Scientist: The target is a PspA-associated domain-containing protein, or possibly one domain of it: MIVRIMGEGQVRLADGHLTELNKLDDELLSEMENGDGPGFRRTLQALLTRVRDLGEPLPDDSLEPSELILPSPDATLDEVRDLLSDDGLIPG

The starting nanobody, numbered sequentially along its chain, is: EVQLVESGGGLVQPGGSLRLSCAASGFTISNAVMAWFRQAPGKEREGVSGILVKYSPTYYADSVKGRFTISSDNAKNTVYLQMNSLRPEDTAVYYCARLEQKGPIVRFFSEPDYWGKGTLVTVSS

Modelled complex:
């Protein structure tokens, strides 16, 4: 599968790792719901580190579509929470 | 209130083309993952295509790859499905949907949280 880390690039990852990514995503969601900023940051860095370690980076000029999109390394709990809210109801 | 309204369905001959539209209201599609599903008679509803509108990545089911193209128009708050080289097997009710995003990882395979009413596509000679 192809995974994009926002602000960084694309990584090719074996599909067998999807279960581990889902567990980390659930942990991030729990930390976000509880307002645990330090926990969110720790879990986000763990997620990104696992993807970098397990995956093979794609060239910056790759045309392959991503199946999963991960937050940037600099993303904060509040920034990600804003993306998941209904803020999309506000006209551009 | 969130609403999704499909249009553009109809009767078409095999090899023909149709363009489906999904007009969204109650939210801005620019931050959403939008998708098309279809349900053929006697079958379960299945995913056809999806788009993460903000960044434009797309997904297609293998059965439609190369024939169907999903797109969006943020100014009209509308998602499209261009269907080319239609086959009798493409006969179905086509539904527009918004995919629920539960966590910080954006996915093309999450459950929909809103559905349109559907538009019928019949491919028959």
């Amino acid at each position: 599968m192809i995974v994009r880390i926002m602000g960084e690039g694309q990584v090719r990852l074996a599909d067998g790792h999807l279960t581990e990514l889902n567990k980390l995503d659930d942990e991030l969601l729990s930390e976000m719901e509880n307002g645990d900023g330090p926990g969110f940051r720790r879990t986000l860095q763990a997620l990104l580190t696992r993807v970098r370690d397990l995956g093979e980076p794609l060239p910056d000029d790759s045309l392959e579509p991503s199946e999963l999109i991960l937050p940037s390394p600099d993303a904060t709990l509040d920034e990600v929470r804003d993306l998941l809210s209904d803020d999309g109801l506000i006209p551009g | 209130e969130v609403q999704l309204v499909e249009s553009g369905g109809g009767l078409v001959q095999p090899g023909g083309s149709l363009r489906l539209s999904c007009a969204a209201s109650g939210f801005t599609i620019s931050n959403a993952v939008m998708a098309w599903f279809r349900q053929a008679p006697g079958k379960e509803r299945e995913g056809v295509s999806g788009i993460l509108v903000k960044y434009s990545p797309t997904y297609y089911a293998d059965s439609v790859k190369g024939r169907f193209t999903i797109s969006s128009d943020n100014a009209k708050n509308t998602v499209y499905l261009q269907m080319n080289s239609l086959r009798p097997e493409d006969t179905a009710v086509y539904y527009c949907a918004r995919l629920e995003q539960k966590g910080p990882i954006v996915r093309f395979f999450s459950e929909p949280d809103y559905w349109g009413k559907g538009t019928l596509v019949t491919v028959s000679s």

How does it sit?

Colleague: The structures and binding effects here are all computed, so however plausible, none is a measurement. The binder leans mostly on CDR3. Its Pro104 meets target Leu28, Pro71 and Val80, while Ile105 nestles among Leu21, Leu47, Leu68 and Leu70 and makes a backbone hydrogen bond to Asp25. Val106 pairs backbones with target Ile69, Arg107 engages Asn22, Asp25 and Leu68, and Phe108 rests against Glu67. In CDR2, Leu52 touches target Ile69 and Tyr55 touches Met6.

Scientist: Taking that as the reference, what about threonine in place of Ile105, amid those target leucines?

Colleague: That is predicted to destabilize the complex, so isoleucine stays. No reliable pose emerges, but a smaller, polar side chain probably suits the greasy pocket poorly.

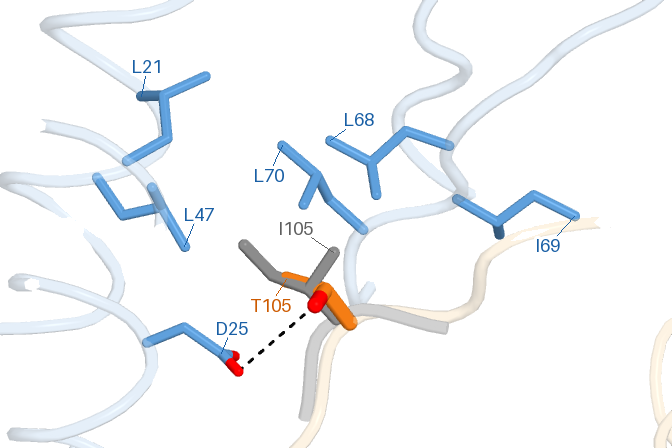
Threonine in place of Ile105 near target Leu21, Leu47, Leu68 and Leu70, with the old side chain gray, the new one orange and target residues blue. The close-ups each come from a single predicted structure, whose polar contacts are dashed; the description keeps to bonds found in a majority of the models.

Scientist: And alanine in place of Gly26, a CDR1 residue with no lasting hold on the target?

Colleague: Predicted affinity is essentially unchanged, and the reference stands. The added methyl finds no partner either.

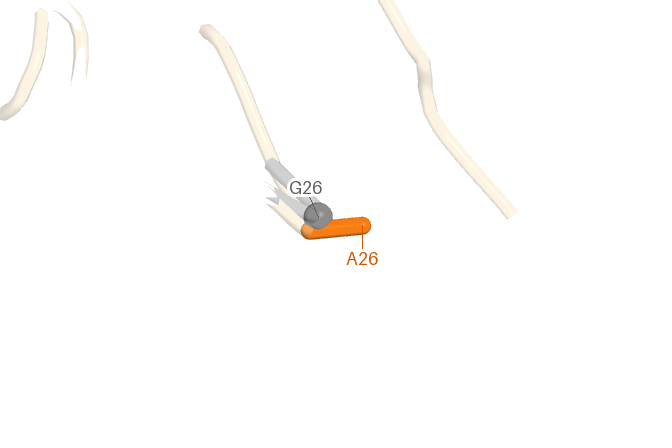
Alanine in place of Gly26, with the old binder overlaid on the new pose and no target residue close enough to draw.

Scientist: Lys102 in CDR3 only grazes target Leu29. What does arginine do in its place?

Colleague: It is expected to enhance affinity and becomes the reference. Arg102 forms a salt bridge with target Asp26, perhaps because its longer, forked side chain reaches the carboxylate more easily. The binder's Gly103 also gains a backbone hydrogen bond to Asp25, Gln101 meets Leu89 and Tyr55 meets Leu83, though Leu52 loosens from Ile69.

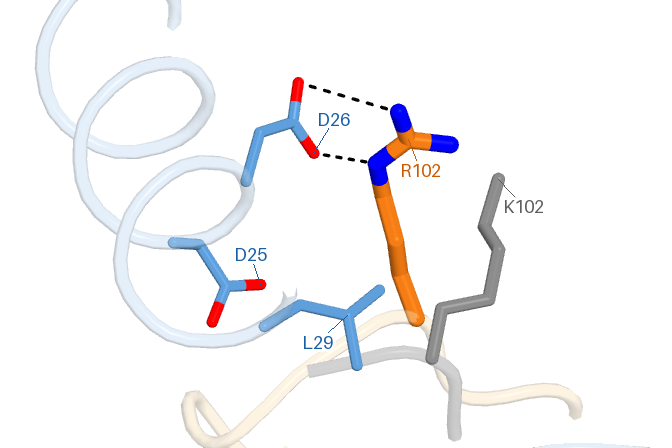
Arginine in place of Lys102, with target Asp25, Asp26 and Leu29.

Scientist: The next step pairs valine in place of Pro57, which lies against target Ile69, with arginine in place of Glu100, which has no regular partner.

Colleague: The pair is predicted to bind about as well, and neither is kept. Val57 reaches target Met6 as well as Ile69, and Arg100 brushes Leu89, but Gly103 loses its bond to Asp25. Gains and losses may cancel.

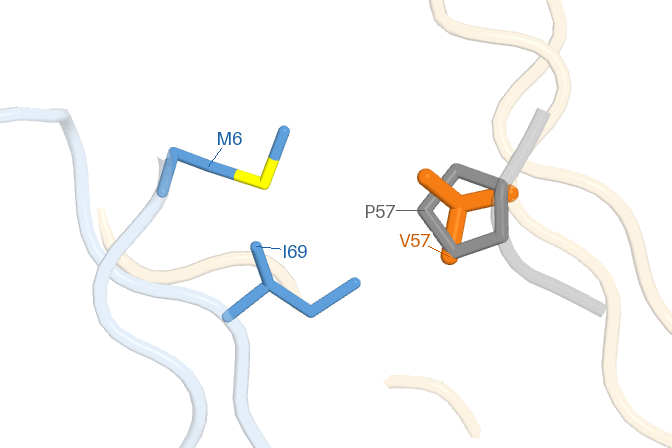
Valine in place of Pro57, with target Met6 and Ile69.

Scientist: What about arginine in place of Gln101, which rests on target Leu89?

Colleague: That is expected to be a weaker binder, so glutamine remains. The pose is too uncertain to give a reason, although a charge beside leucine could be unwelcome.

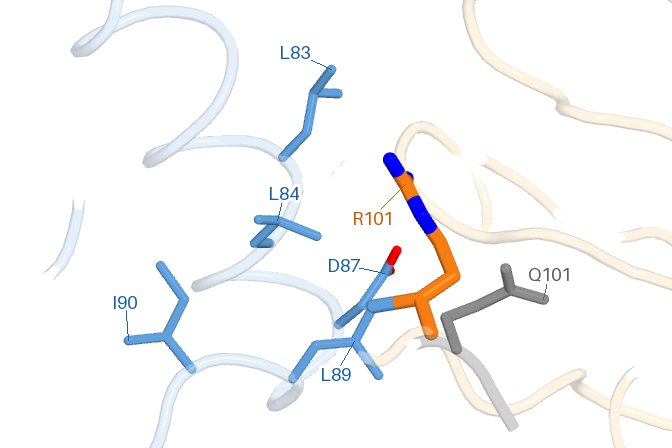
Arginine in place of Gln101, with target Leu83, Leu84, Asp87, Leu89 and Ile90.

Scientist: Phe108 now pairs backbones with target Glu67 and leans on Ile69. Suppose we have methionine in its place?

Colleague: This is predicted to stabilize the complex greatly, and it is carried forward. Met108 retains both interactions and also lies against Glu67. A flexible, unbranched chain may fit along this target strand better than a rigid ring.

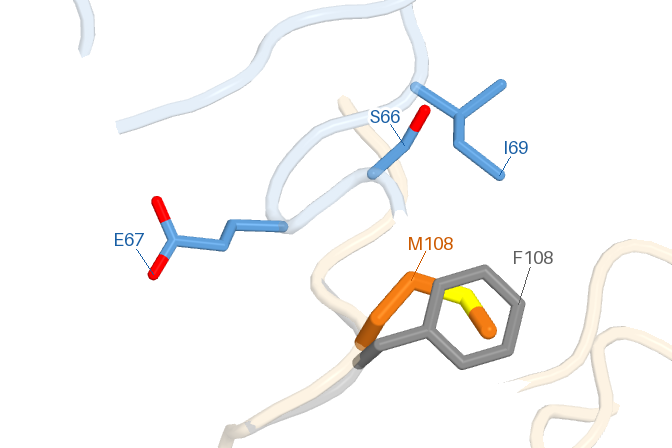
Methionine in place of Phe108, with target Ser66, Glu67 and Ile69.

Scientist: And leucine in place of Tyr55, which touches target Met6?

Colleague: Expected affinity hardly moves, so tyrosine stays. Leucine reaches Met6 too, suggesting that this contact needs no ring.

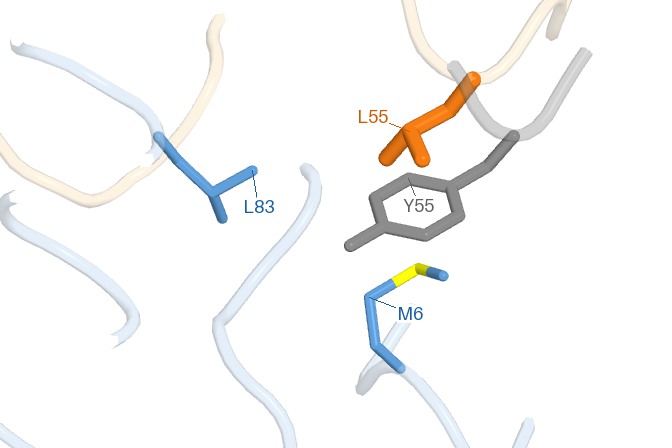
Leucine in place of Tyr55, with target Met6 and Leu83.

Scientist: What of isoleucine in place of Met108, against target Glu67 and Ile69?

Colleague: It is predicted to bind far worse, and methionine is retained. The contacts don't explain it: Ile108 keeps the same ones, and binder Tyr59 even gains target Ser66. Branching beside the backbone might make the fit awkward.

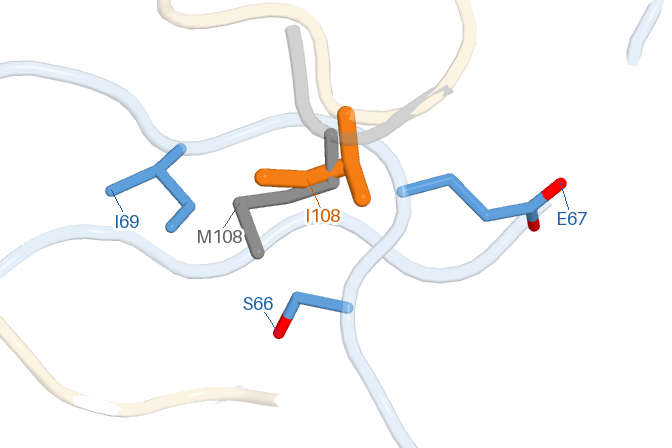
Isoleucine in place of Met108, with target Ser66, Glu67 and Ile69.

Scientist: Leu52 just skims target Ile69. How does tryptophan fare in its place?

Colleague: We get what is expected to be a stronger binder, and a new reference. Trp52 spans target Ile69 and Leu83, probably covering hydrophobic surface that leucine leaves open. The binder's Asn31 also gains a hydrogen bond to the backbone of Ser85.

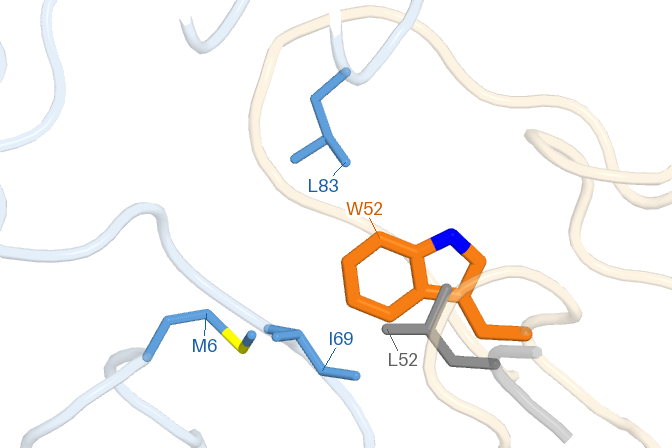
Tryptophan in place of Leu52, with target Met6, Ile69 and Leu83.

Scientist: Now asparagine in place of Gly103, whose backbone bonds to target Asp25?

Colleague: That is predicted to destabilize the complex severely, so glycine stays. There is no trustworthy pose to inspect. The loop may need glycine's backbone freedom or lack room for a side chain.

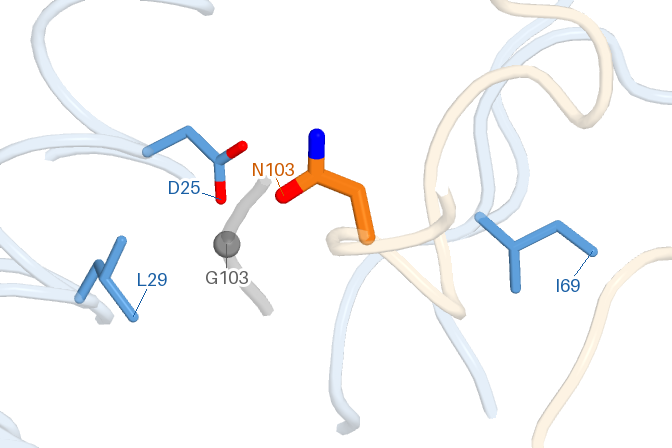
Asparagine in place of Gly103, overlaid on the earlier design's pose, with target Asp25, Leu29 and Ile69.

Scientist: Tyr59 in CDR2 sits against target Pro65. What about phenylalanine in its place?

Colleague: Losing the hydroxyl is expected to reduce affinity, and the mutation is dropped. Phe59 only grazes Pro65, so the hydroxyl may help seat the ring.

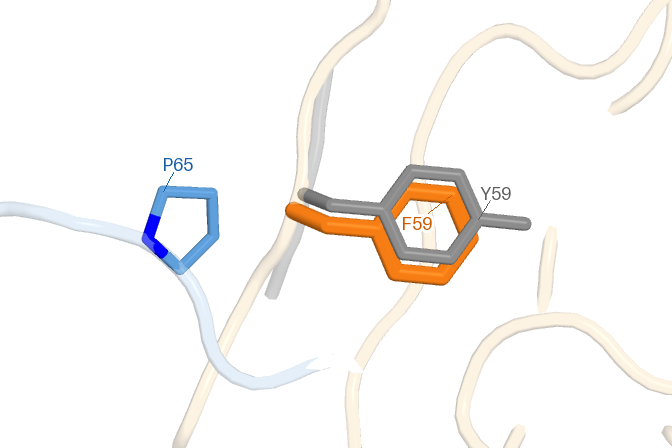
Phenylalanine in place of Tyr59, with target Pro65.

Scientist: And lysine in place of Tyr55, presently touching target Met6 and Leu83?

Colleague: Predicted binding is much the same, leaving the reference as it is. Lys55 holds Met6 but not Leu83, and binder Pro104 loses target Met32. Lysine's hydrocarbon stem may suffice here, much as leucine does.

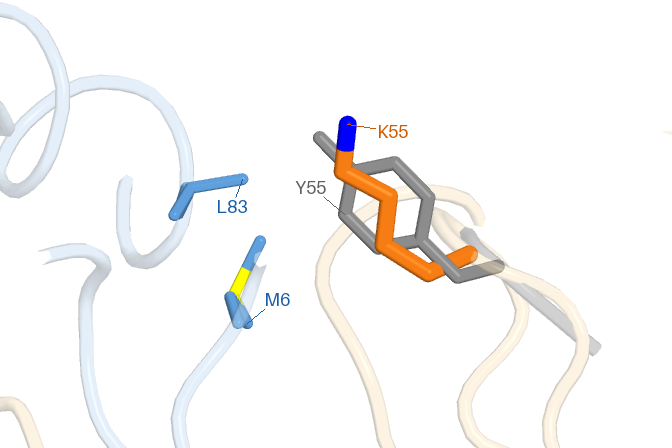
Lysine in place of Tyr55, with target Met6 and Leu83.

Scientist: What happens with leucine in place of Arg102, the partner of target Asp26?

Colleague: The variant is predicted to bind worse and is set aside. Leu102 merely brushes target Asp25 and Leu29, and Asn31 loses its bond to Ser85. The missing salt bridge is the likely cost.

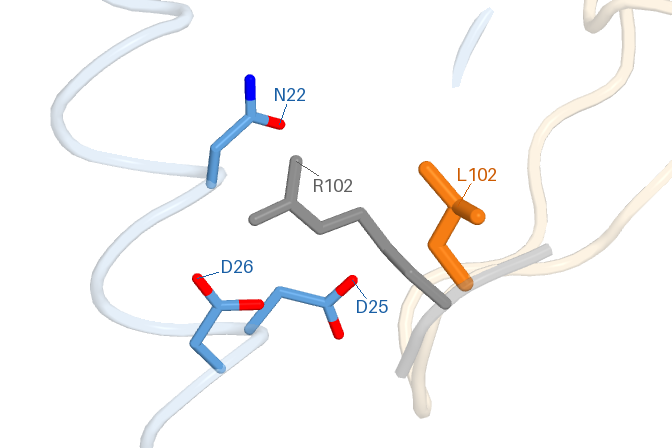
Leucine in place of Arg102, with target Asn22, Asp25 and Asp26.

Scientist: Take tyrosine in place of Asn31, which bonds to target Ser85, together with arginine in place of Phe109, which lies on Glu67.

Colleague: Together they are expected to reduce affinity, so neither is kept. Tyr31 trades the hydrogen bond for contact with target Leu84, Ser85 and Asp86. Arg109 hardly reaches Glu67, despite their opposite charges. Either mutation could be responsible.

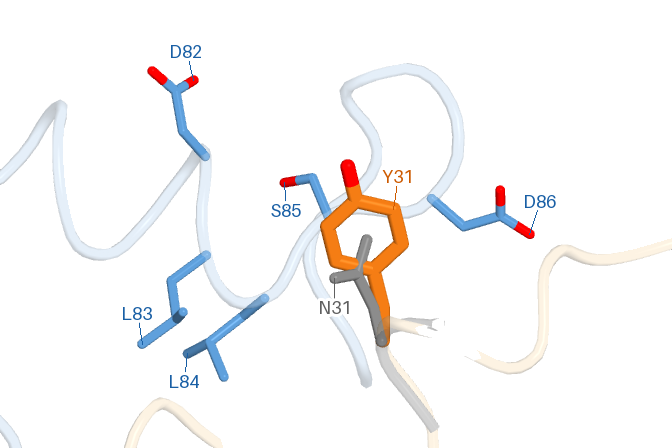
Tyrosine in place of Asn31, with target Leu84, Ser85 and Asp86.

Scientist: What about isoleucine in place of Phe27, which lightly touches target Ile90?

Colleague: The complex is predicted to be about as stable, and phenylalanine remains. Ile27 has no consistent partner, while binder Asn31 swaps its Ser85 bond for contact with Asp87. These peripheral contacts seem to matter little.

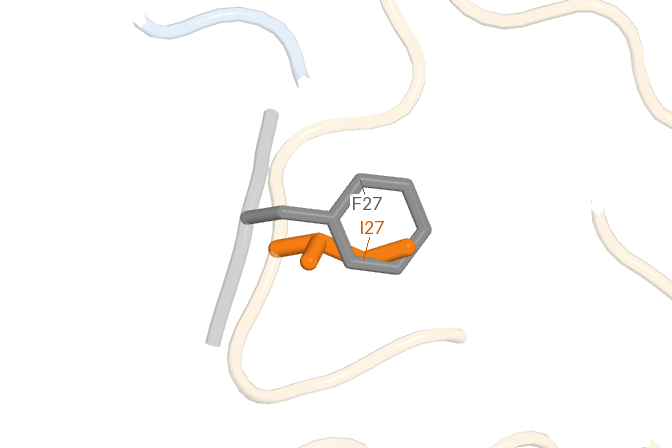
Isoleucine in place of Phe27, with no target residue near enough to draw.

Scientist: Another step has alanine in place of Lys54, which leans on target Leu83, and isoleucine in place of Pro57, beside Ile69.

Colleague: This is predicted to bind better, and both join the reference. Ala54 scarcely meets Leu83, while Ile57 covers target Met6 and Ile69. Fuller hydrophobic packing or removing a charge near leucine could help. Valine makes the same contacts in the earlier, neutral pair, so neither mutation can take sole credit.

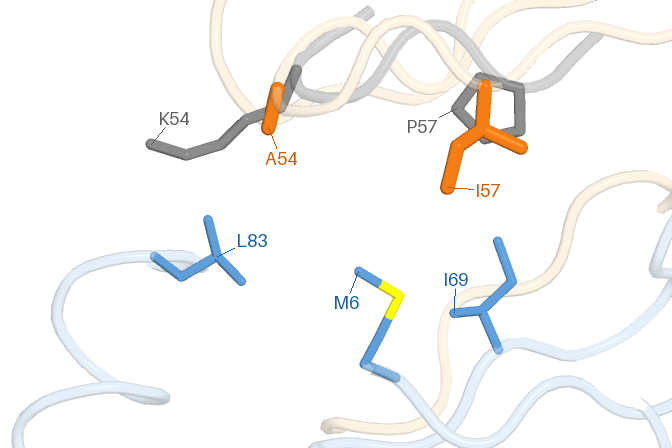
Isoleucine in place of Pro57 and alanine in place of Lys54, with target Met6, Ile69 and Leu83.

Scientist: Arg102 now touches target Asn22 while bridging to Asp26. And glutamine in its place?

Colleague: A weaker binder is expected, so arginine stays. Gln102 only skims target Asn22, Asp25 and Leu29, while binder Trp52 loses Met6 and Pro104 loses Met32. Polarity alone apparently cannot replace the salt bridge.

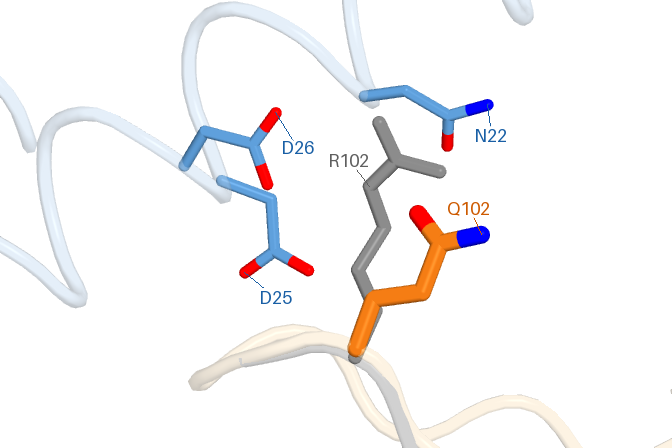
Glutamine in place of Arg102, with target Asn22, Asp25 and Asp26.

Scientist: How about tyrosine in place of Arg102, starting from those same contacts?

Colleague: That is expected to reduce affinity sharply and is discarded. Tyr102 leaves target Asn22 and Asp26, just grazing Leu29 and Leu84. The bulky ring may add a poor fit to the loss of charge.

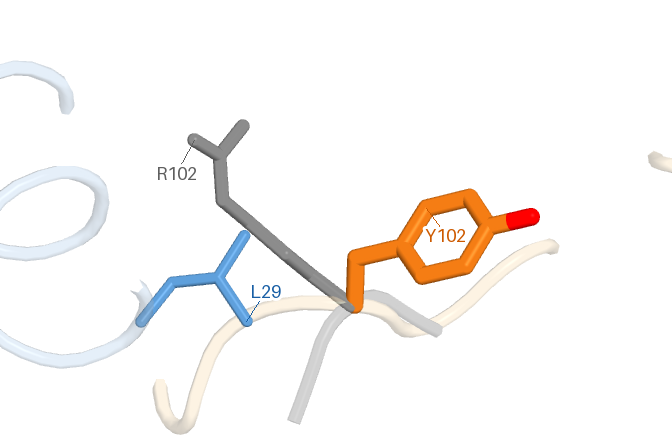
Tyrosine in place of Arg102, with the old binder overlaid on the new pose, near target Leu29.

Scientist: And serine in place of Phe27, which now brushes target Asp86?

Colleague: No real change in affinity is predicted, and the reference holds. Ser27 makes only glancing contact with target Asp86, Gly88 and Leu89, again suggesting a permissive position.

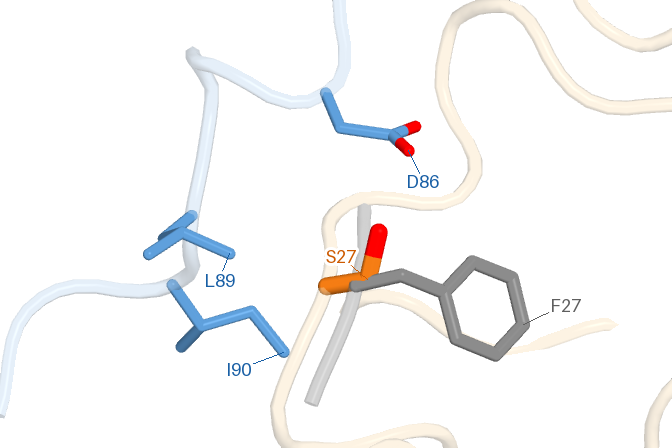
Serine in place of Phe27, with target Asp86, Leu89 and Ile90.

Scientist: Which design comes out best overall?

Colleague: The one with Trp52, Ala54, Ile57, Arg102 and Met108. Its modelled interface is confident, and it is predicted to bind far better than the start: EVQLVESGGGLVQPGGSLRLSCAASGFTISNAVMAWFRQAPGKEREGVSGIWVAYSITYYADSVKGRFTISSDNAKNTVYLQMNSLRPEDTAVYYCARLEQRGPIVRMFSEPDYWGKGTLVTVSS

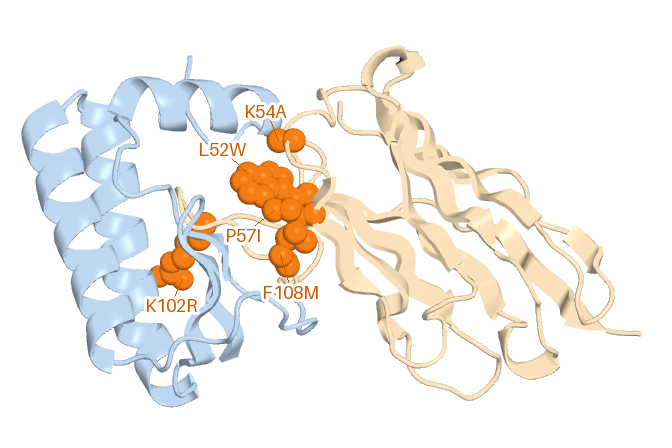
The whole final complex, with the target pale blue, the binder pale orange and side chains that differ from the start as orange spheres.

Scientist: So what does this target want from a binder?

Colleague: The predictions favor a CDR3 that joins hydrophobic packing to charge pairing. Binder Ile105 fills the target's leucine pocket, Pro104 lies beside it, and Arg102 and Arg107 pair with target Asp26 and Asp25. Val106 and Met108 hydrogen-bond to the backbone at Ile69 and Glu67, with unbranched methionine preferred at 108. In CDR2, they favor large hydrophobic coverage of target Met6, Ile69 and Leu83, from Trp52 and possibly Ile57 alongside Ala54, plus tyrosine at 59.

They argue against threonine at binder position 105, asparagine at 103, arginine at 101, isoleucine at 108, and trading Arg102 for an uncharged residue. Positions 26, 27 and 55 appear tolerant, but offer no predicted gain from the substitutions tried.